Reshaping a nanobody against a bacterial endonuclease

The target was a bacterial endonuclease with this sequence: MKTTDWTLYIIEAANGHLYTGITTDLTRRLQQHQSGKGARFFASSQAKQVVYQESYPDRSSASRREAAIKKLSRQAKLDLIASSISQSR

The starting nanobody, numbered sequentially along its chain, was: QVQLVESGGALVQPGGSLRLSCAASGFTFGLTQDRWYRQAPGKEREWVATINAVGGAPAYEDSVKGRFTISRDDARNTVYLQMNSLKPEDTAVYYCAKIRFYYGSTETTTSWGQGTQVTVSS

The predicted pose of the binder on its target:
Amino acid sequence: MKTTDWTLYIIEAANGHLYTGITTDLTRRLQQHQSGKGARFFASSQAKQVVYQESYPDRSSASRREAAIKKLSRQAKLDLIASSISQSR
Amino acid sequence: QVQLVESGGALVQPGGSLRLSCAASGFTFGLTQDRWYRQAPGKEREWVATINAVGGAPAYEDSVKGRFTISRDDARNTVYLQMNSLKPEDTAVYYCAKIRFYYGSTETTTSWGQGTQVTVSS
Repeated sequence: MKTTDWTLYIIEAANGHLYTGITTDLTRRLQQHQSGKGARFFASSQAKQVVYQESYPDRSSASRREAAIKKLSRQAKLDLIASSISQSR
Repeated sequence: QVQLVESGGALVQPGGSLRLSCAASGFTFGLTQDRWYRQAPGKEREWVATINAVGGAPAYEDSVKGRFTISRDDARNTVYLQMNSLKPEDTAVYYCAKIRFYYGSTETTTSWGQGTQVTVSS
């Protein structure tokens, strides 16, 4: 049995663009993106913060979700992110 | 302080069905993920099913696929596990867990229920 879950994440870049990925260590992966050692997506705009996460017990489940999220429009991604933020109650 | 209470566990014959409930109380904010785990006597707790608060396909451990269905009722703040075609090897204490994710952070927190006993026996 795997000892570590797979995390599906969305990172907002400084220019507002949204990057979707998966990892077993979100803290380390965010640091890699922020330091320029991660995805090429961040070469022209710095990784700012994690704005969305989901957790899966194996890579294949996380990968299927990643692919599905990558097919969403920008507005659909923003709607997904917004639904994850508690405003009150 | 989120509190989780499982219910619905019972003694049932092989081939039978049960629906487990996990009622949450207390303030909950942010993205959450709900999971069911189970622990048979003398065995380690194992993952059974996962569902996210904001959609996405549920995920299941291979041995329960096609027999178990996880679902949510947001109005009742309750997560369900519908268990069909039950087998003796499904006998276990079933636990729900709620994982909270925080916007702008890589941190999470997990809350656990106390468990409900499911026994599948002739």

All structures and outcomes described here were computed from predictions of the binding interface, and none was measured.

The first step made three substitutions in the binder: G30A in CDR1, A53G in CDR2 and F101T in CDR3. The old residues had no assignable contacts, because the starting design could not be placed reliably on the target. The variant ranked better and became the running best. It settled into a defined pose, with T101 against target Q53, A30 grazing target S84 and Q87, and G53 making no lasting contact. The gain could not be traced to any one substitution.

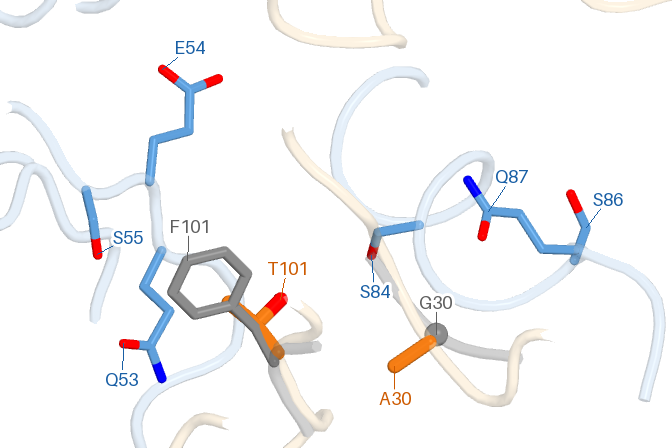
Binder substitutions F101T and G30A are shown near target Q53, S84 and Q87, with old side chains gray, new ones orange and target residues blue. Here and below, any dashes link polar atoms that lie close in one sampled model; the discussion ignores those that don't recur across predictions.

Step two, A30V, enlarged the binder alanine that grazed target S84 and Q87. This design ranked far worse, and A30 stayed. No reliable pose remained, which suggested that this part of CDR1 could not accommodate a branched side chain, whether for lack of room or because of the loop's shape.

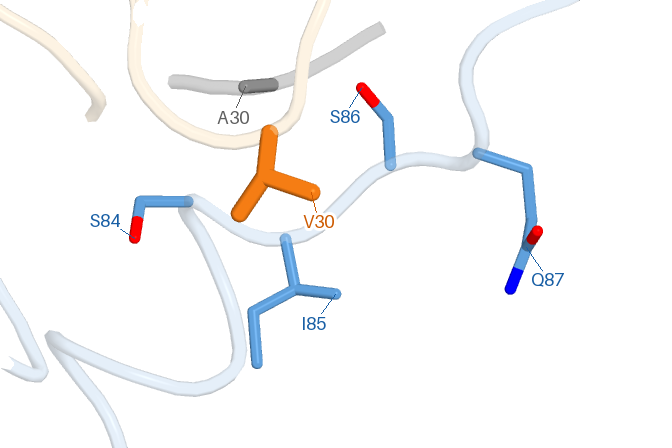
Binder substitution A30V is shown with target S84, I85, S86 and Q87.

Step three paired L31Q in CDR1 with T50F in CDR2. Binder L31 had rested against target Y52 and S84, sharing a backbone hydrogen bond with the latter, while binder T50 had skimmed target S55, Y56 and P57. The ranking hardly moved, and the running best was retained. The glutamine only brushed target S83, and the phenylalanine found no regular partner. The contacts did not explain why these losses cost so little.

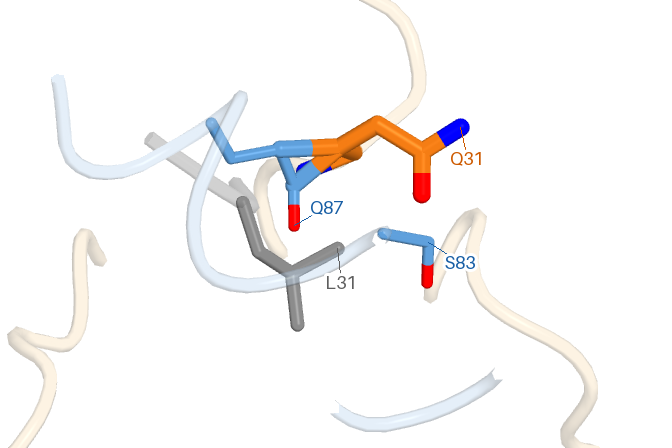
Binder substitution L31Q is shown near target S83 and Q87, with the old binder laid onto the new pose.

In step four, the binder received A30R, V54T and T101L. A30 had lightly met target S84 and Q87, V54 in CDR2 had leaned on target L80 and S83, and T101 had lain against target Q53. The combination ranked far worse and was dropped. It could not be placed with confidence. Arginine may have met the same difficulty as valine at position 30, although either accompanying change could have contributed.

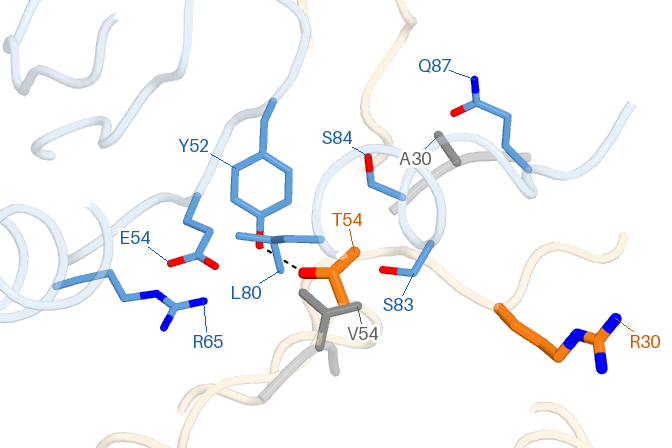
Binder substitutions V54T and A30R are shown near target L80, S83, S84 and Q87.

Step five altered each binder loop, with F27W, V54Q and S105L. F27 had just reached target S88 and R89, V54 had contacted target L80 and S83, and the backbone of S105 had hydrogen-bonded to target Q53. The result ranked far worse, leaving the running best in place. Without a dependable pose, there was no telling which of the three larger side chains was poorly tolerated.

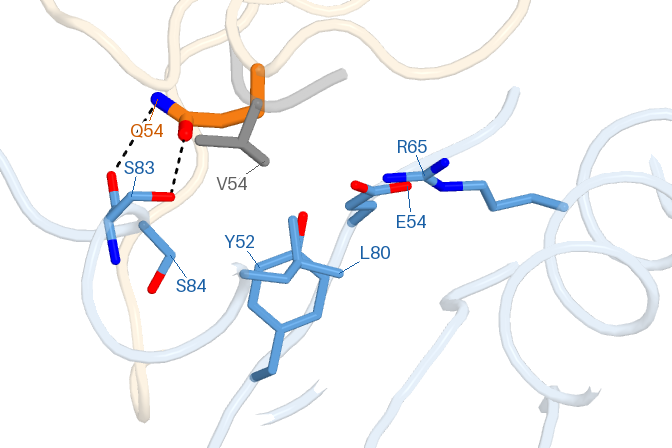
Binder substitution V54Q is shown with target R65, L80 and S83.

Step six was G104F, at a CDR3 glycine whose backbone hydrogen-bonded to that of target V50, in a strand. It ranked worse, so the glycine was kept. The binder's placement became uncertain. Glycine can adopt backbone angles that other residues disfavor, and it probably let the loop approach the strand more closely than phenylalanine could.

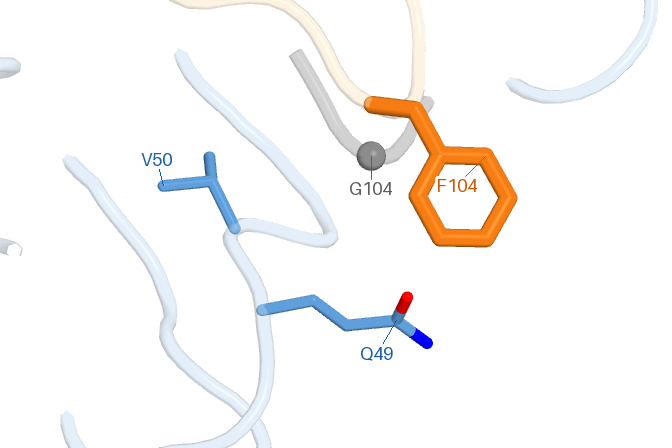
Binder substitution G104F is shown beside target Q49 and V50.

Step seven combined L31N, G56E and T101Y in the binder. L31 had engaged target Y52 and S84, G56 in CDR2 had grazed target R65, and T101 had rested on target Q53. The design ranked better, and all three substitutions were carried forward. Y101 lay against target Q53 and E54 and hydrogen-bonded to both the backbone and side chain of target S55. N31 stayed against target S84, while E56 had no steady partner. Binder Q33 also gained a hydrogen bond to target S55, and binder A57 settled against target R65. Tyrosine, with a broad ring and a hydroxyl, plausibly suited this polar strand, though its effect was not isolated.

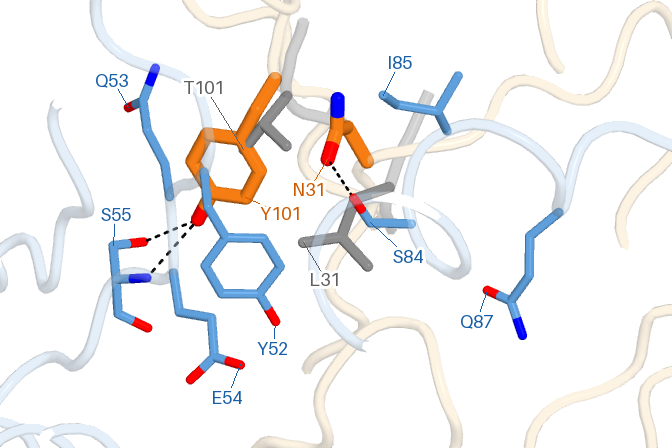
Binder substitutions L31N and T101Y are shown with target Q53, E54, S55 and S84.

Step eight placed G53P and V54T in CDR2. In the running best, binder G53 had no regular contact and V54 only brushed target S83. The pair ranked worse and was set aside. P53 skimmed target Y52 and E54, and T54 skimmed target R65 and L80. Binder E56 gained a salt bridge to target R65, and binder R35 gained contact with target S55. However, binder Q33 lost its packing against target E54 and a hydrogen bond to target S55, and binder A57 left target R65. The new salt bridge apparently did not repay the rearrangement.

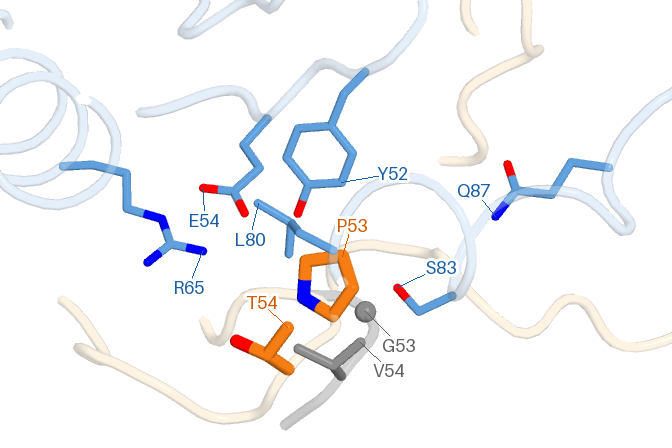
Binder substitutions V54T and G53P are shown near target Y52, E54, R65 and L80.

Step nine introduced Q33L in CDR1 and N52H in CDR2. Binder Q33 had lain along target E54 and S55, hydrogen-bonding to the serine's backbone and side chain, while binder N52 had touched and hydrogen-bonded to target E54. This variant ranked far worse and was discarded. No convincing pose emerged. Leucine cannot form side-chain hydrogen bonds and histidine presents its donors differently from asparagine, so disruption of this polar network was a likely cause.

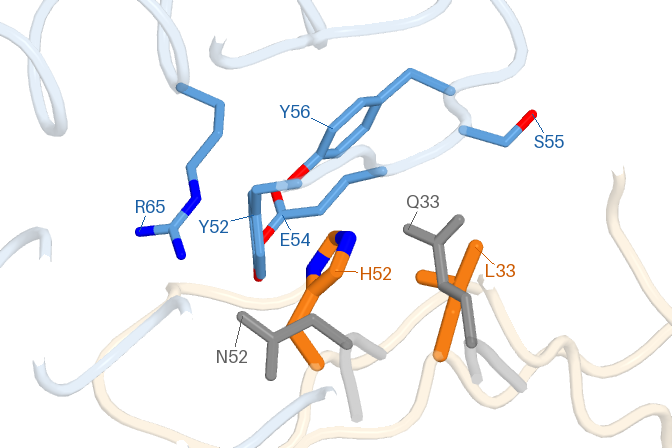
Binder substitutions N52H and Q33L are shown with target E54, S55 and Y56.

In step ten, the binder took G53A, A57G and Y103R. G53 had lacked a steady partner, A57 had rested on target R65, and Y103 in CDR3 had covered target V51, I81 and I85. The design ranked far worse, and none of the changes was kept. Its pose was unresolved. A charged arginine may have been a poor match for that hydrophobic patch, but the CDR2 changes could also have mattered.

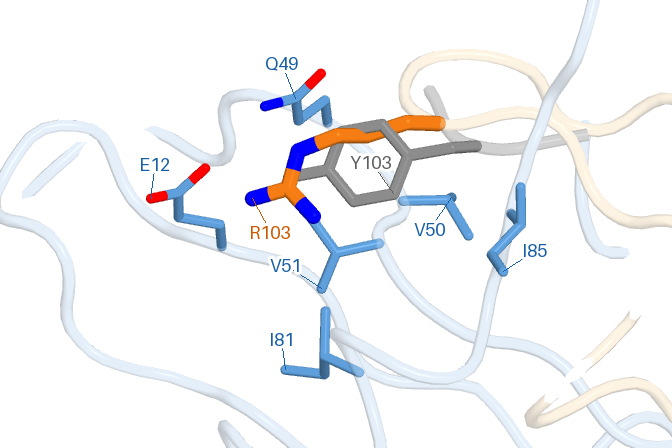
Binder substitution Y103R is shown near target V51, I81 and I85.

Step eleven changed CDR3 through I99V, Y102W and G104I. Binder I99 and Y102 had made glancing contact with target S55 and Q53, respectively, and G104 had held its backbone hydrogen bond to target V50. Ranking far worse, the variant did not replace the running best. As with G104F, no trustworthy placement was found. This fitted a need for glycine at position 104, without clearing the other two substitutions.

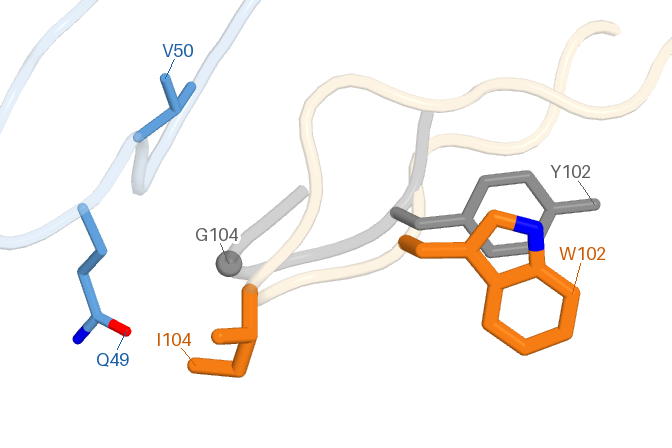
Binder substitutions G104I and Y102W are shown with target Q49 and V50.

Step twelve, A57Y, replaced the CDR2 alanine that sat against target R65. It ranked worse, and alanine remained. The tyrosine still met target R65 and also reached target A68, but binder N52 lost its packing against target E54. The larger ring may have gained its extra contact by nudging CDR2 away from the strand.

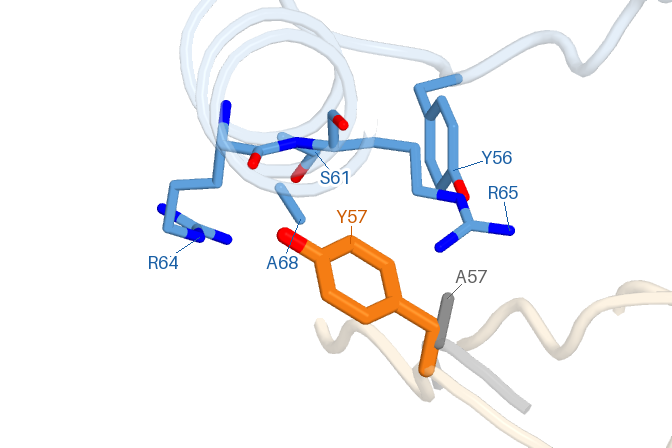
Binder substitution A57Y is shown near target Y56, R65 and A68.

Step thirteen brought N31D, G53Y and Y101M into the binder. N31 had touched target S84, G53 had no lasting contact, and Y101 had spanned target Q53 and E54 while hydrogen-bonding to target S55. The set ranked worse and was not adopted. D31 spread across target S84, I85 and S86, hydrogen-bonding to the last, and Y53 met target S83. M101 kept only target Q53, and binder Q33 lost a hydrogen bond to target S55. The bonds to the strand seemed to be worth more than the additions near the target's C-terminus.

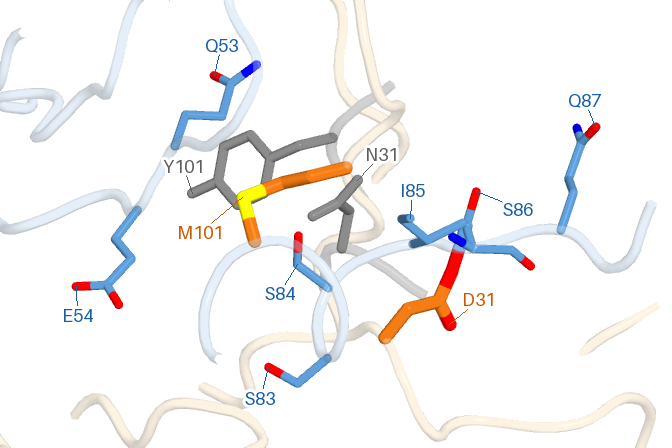
Binder substitutions N31D and Y101M are shown with target Q53, E54, S84, I85 and S86.

Step fourteen comprised Q33H, R35L and G53N. Binder Q33 and R35, both in CDR1, had each hydrogen-bonded to the backbone and side chain of target S55. The arginine had also formed a salt bridge with target D5 and lain against target P57, whereas binder G53 had no steady partner. The design ranked far worse, and the running best stood. No reliable complex was predicted, perhaps because the charge pair was removed and the bonding around target S55 disturbed at once.

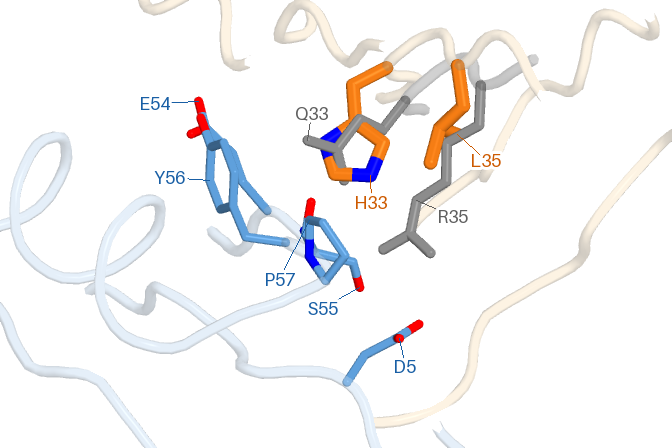
Binder substitutions Q33H and R35L are shown near target D5, E54, S55 and P57.

Step fifteen was F29E, at a CDR1 phenylalanine with no consistent target contact. This substitution ranked better and joined the running best. The glutamate only grazed target Q87, so the contacts offered little explanation. A polar residue may have suited the edge of the interface or altered how the loop lay.

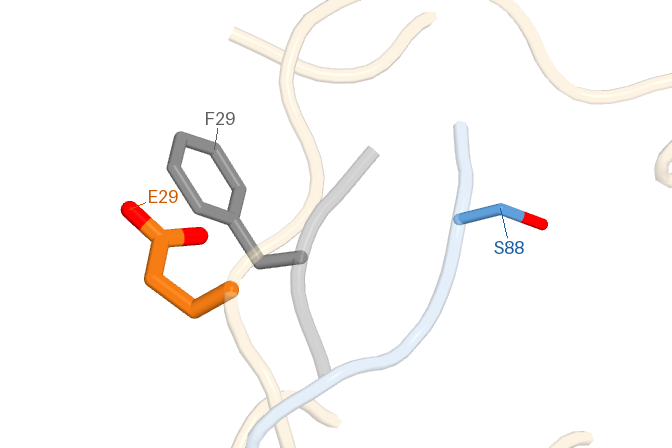
Binder substitution F29E is shown with target S88.

Step sixteen made Y103V and T108S in CDR3. Binder Y103 had rested on target V51 and I85, and T108 had brushed target Q53. The pair ranked better, and both were kept. V103 retained target V51, S108 had no steady contact, and binder T106 gained packing against target L30. A backbone hydrogen bond that binder N31 had made with target S84 in the preceding running best was lost. The smaller side chains may have let CDR3 settle toward the helix bearing target L30, although neither was tested alone.

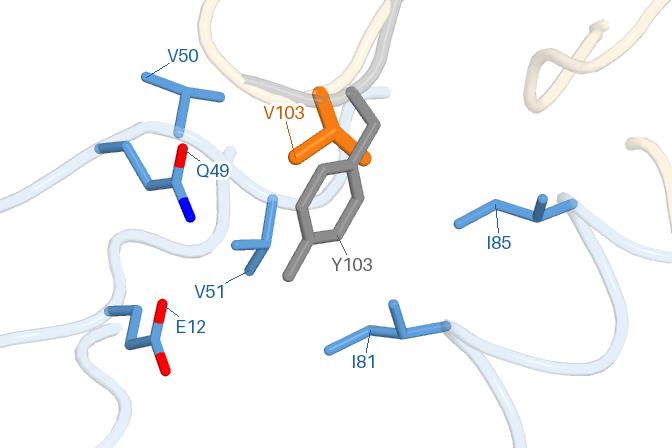
Binder substitution Y103V is shown near target V51, I81 and I85.

That design was the best overall, ranking far better than the start and having a confidently predicted interface. It carried F29E, G30A, L31N, A53G, G56E, F101Y, Y103V and T108S, giving this sequence: QVQLVESGGALVQPGGSLRLSCAASGFTEANTQDRWYRQAPGKEREWVATINGVGEAPAYEDSVKGRFTISRDDARNTVYLQMNSLKPEDTAVYYCAKIRYYVGSTESTTSWGQGTQVTVSS

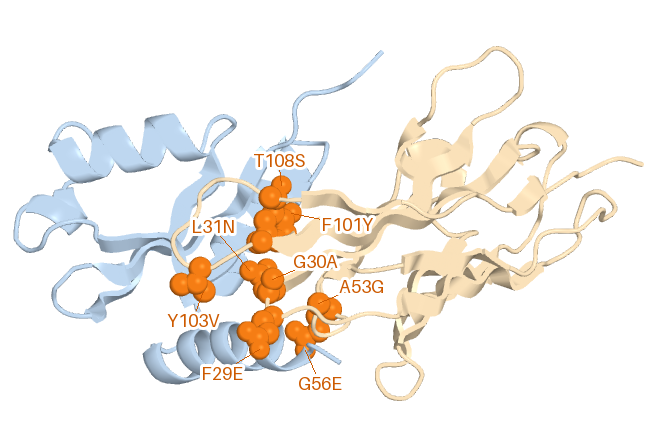
The whole final complex is shown with the target pale blue, the binder pale orange and the side chains that differ from the start as orange spheres.

The predictions favored a binder that met the target strand around Q53, E54 and S55 with hydrogen-bonding side chains. Binder Q33, R35 and Y101 converged on target S55, binder N52 bonded to target E54, and the arginine paired with target D5. In CDR3, the preferred arrangement was a glycine at 104 against target V50, a compact hydrophobic residue at 103 on target V51, the S105 backbone bonded to target Q53, and T106 against target L26, T27 and L30. Around these, the models favored small residues at binder positions 30, 53 and 57 and glutamate over phenylalanine at 29, although position 53 was never varied alone. They disfavored added bulk at binder positions 30, 57 and 104, as well as designs that gave up hydrogen bonds to target S55, even when new contacts appeared elsewhere.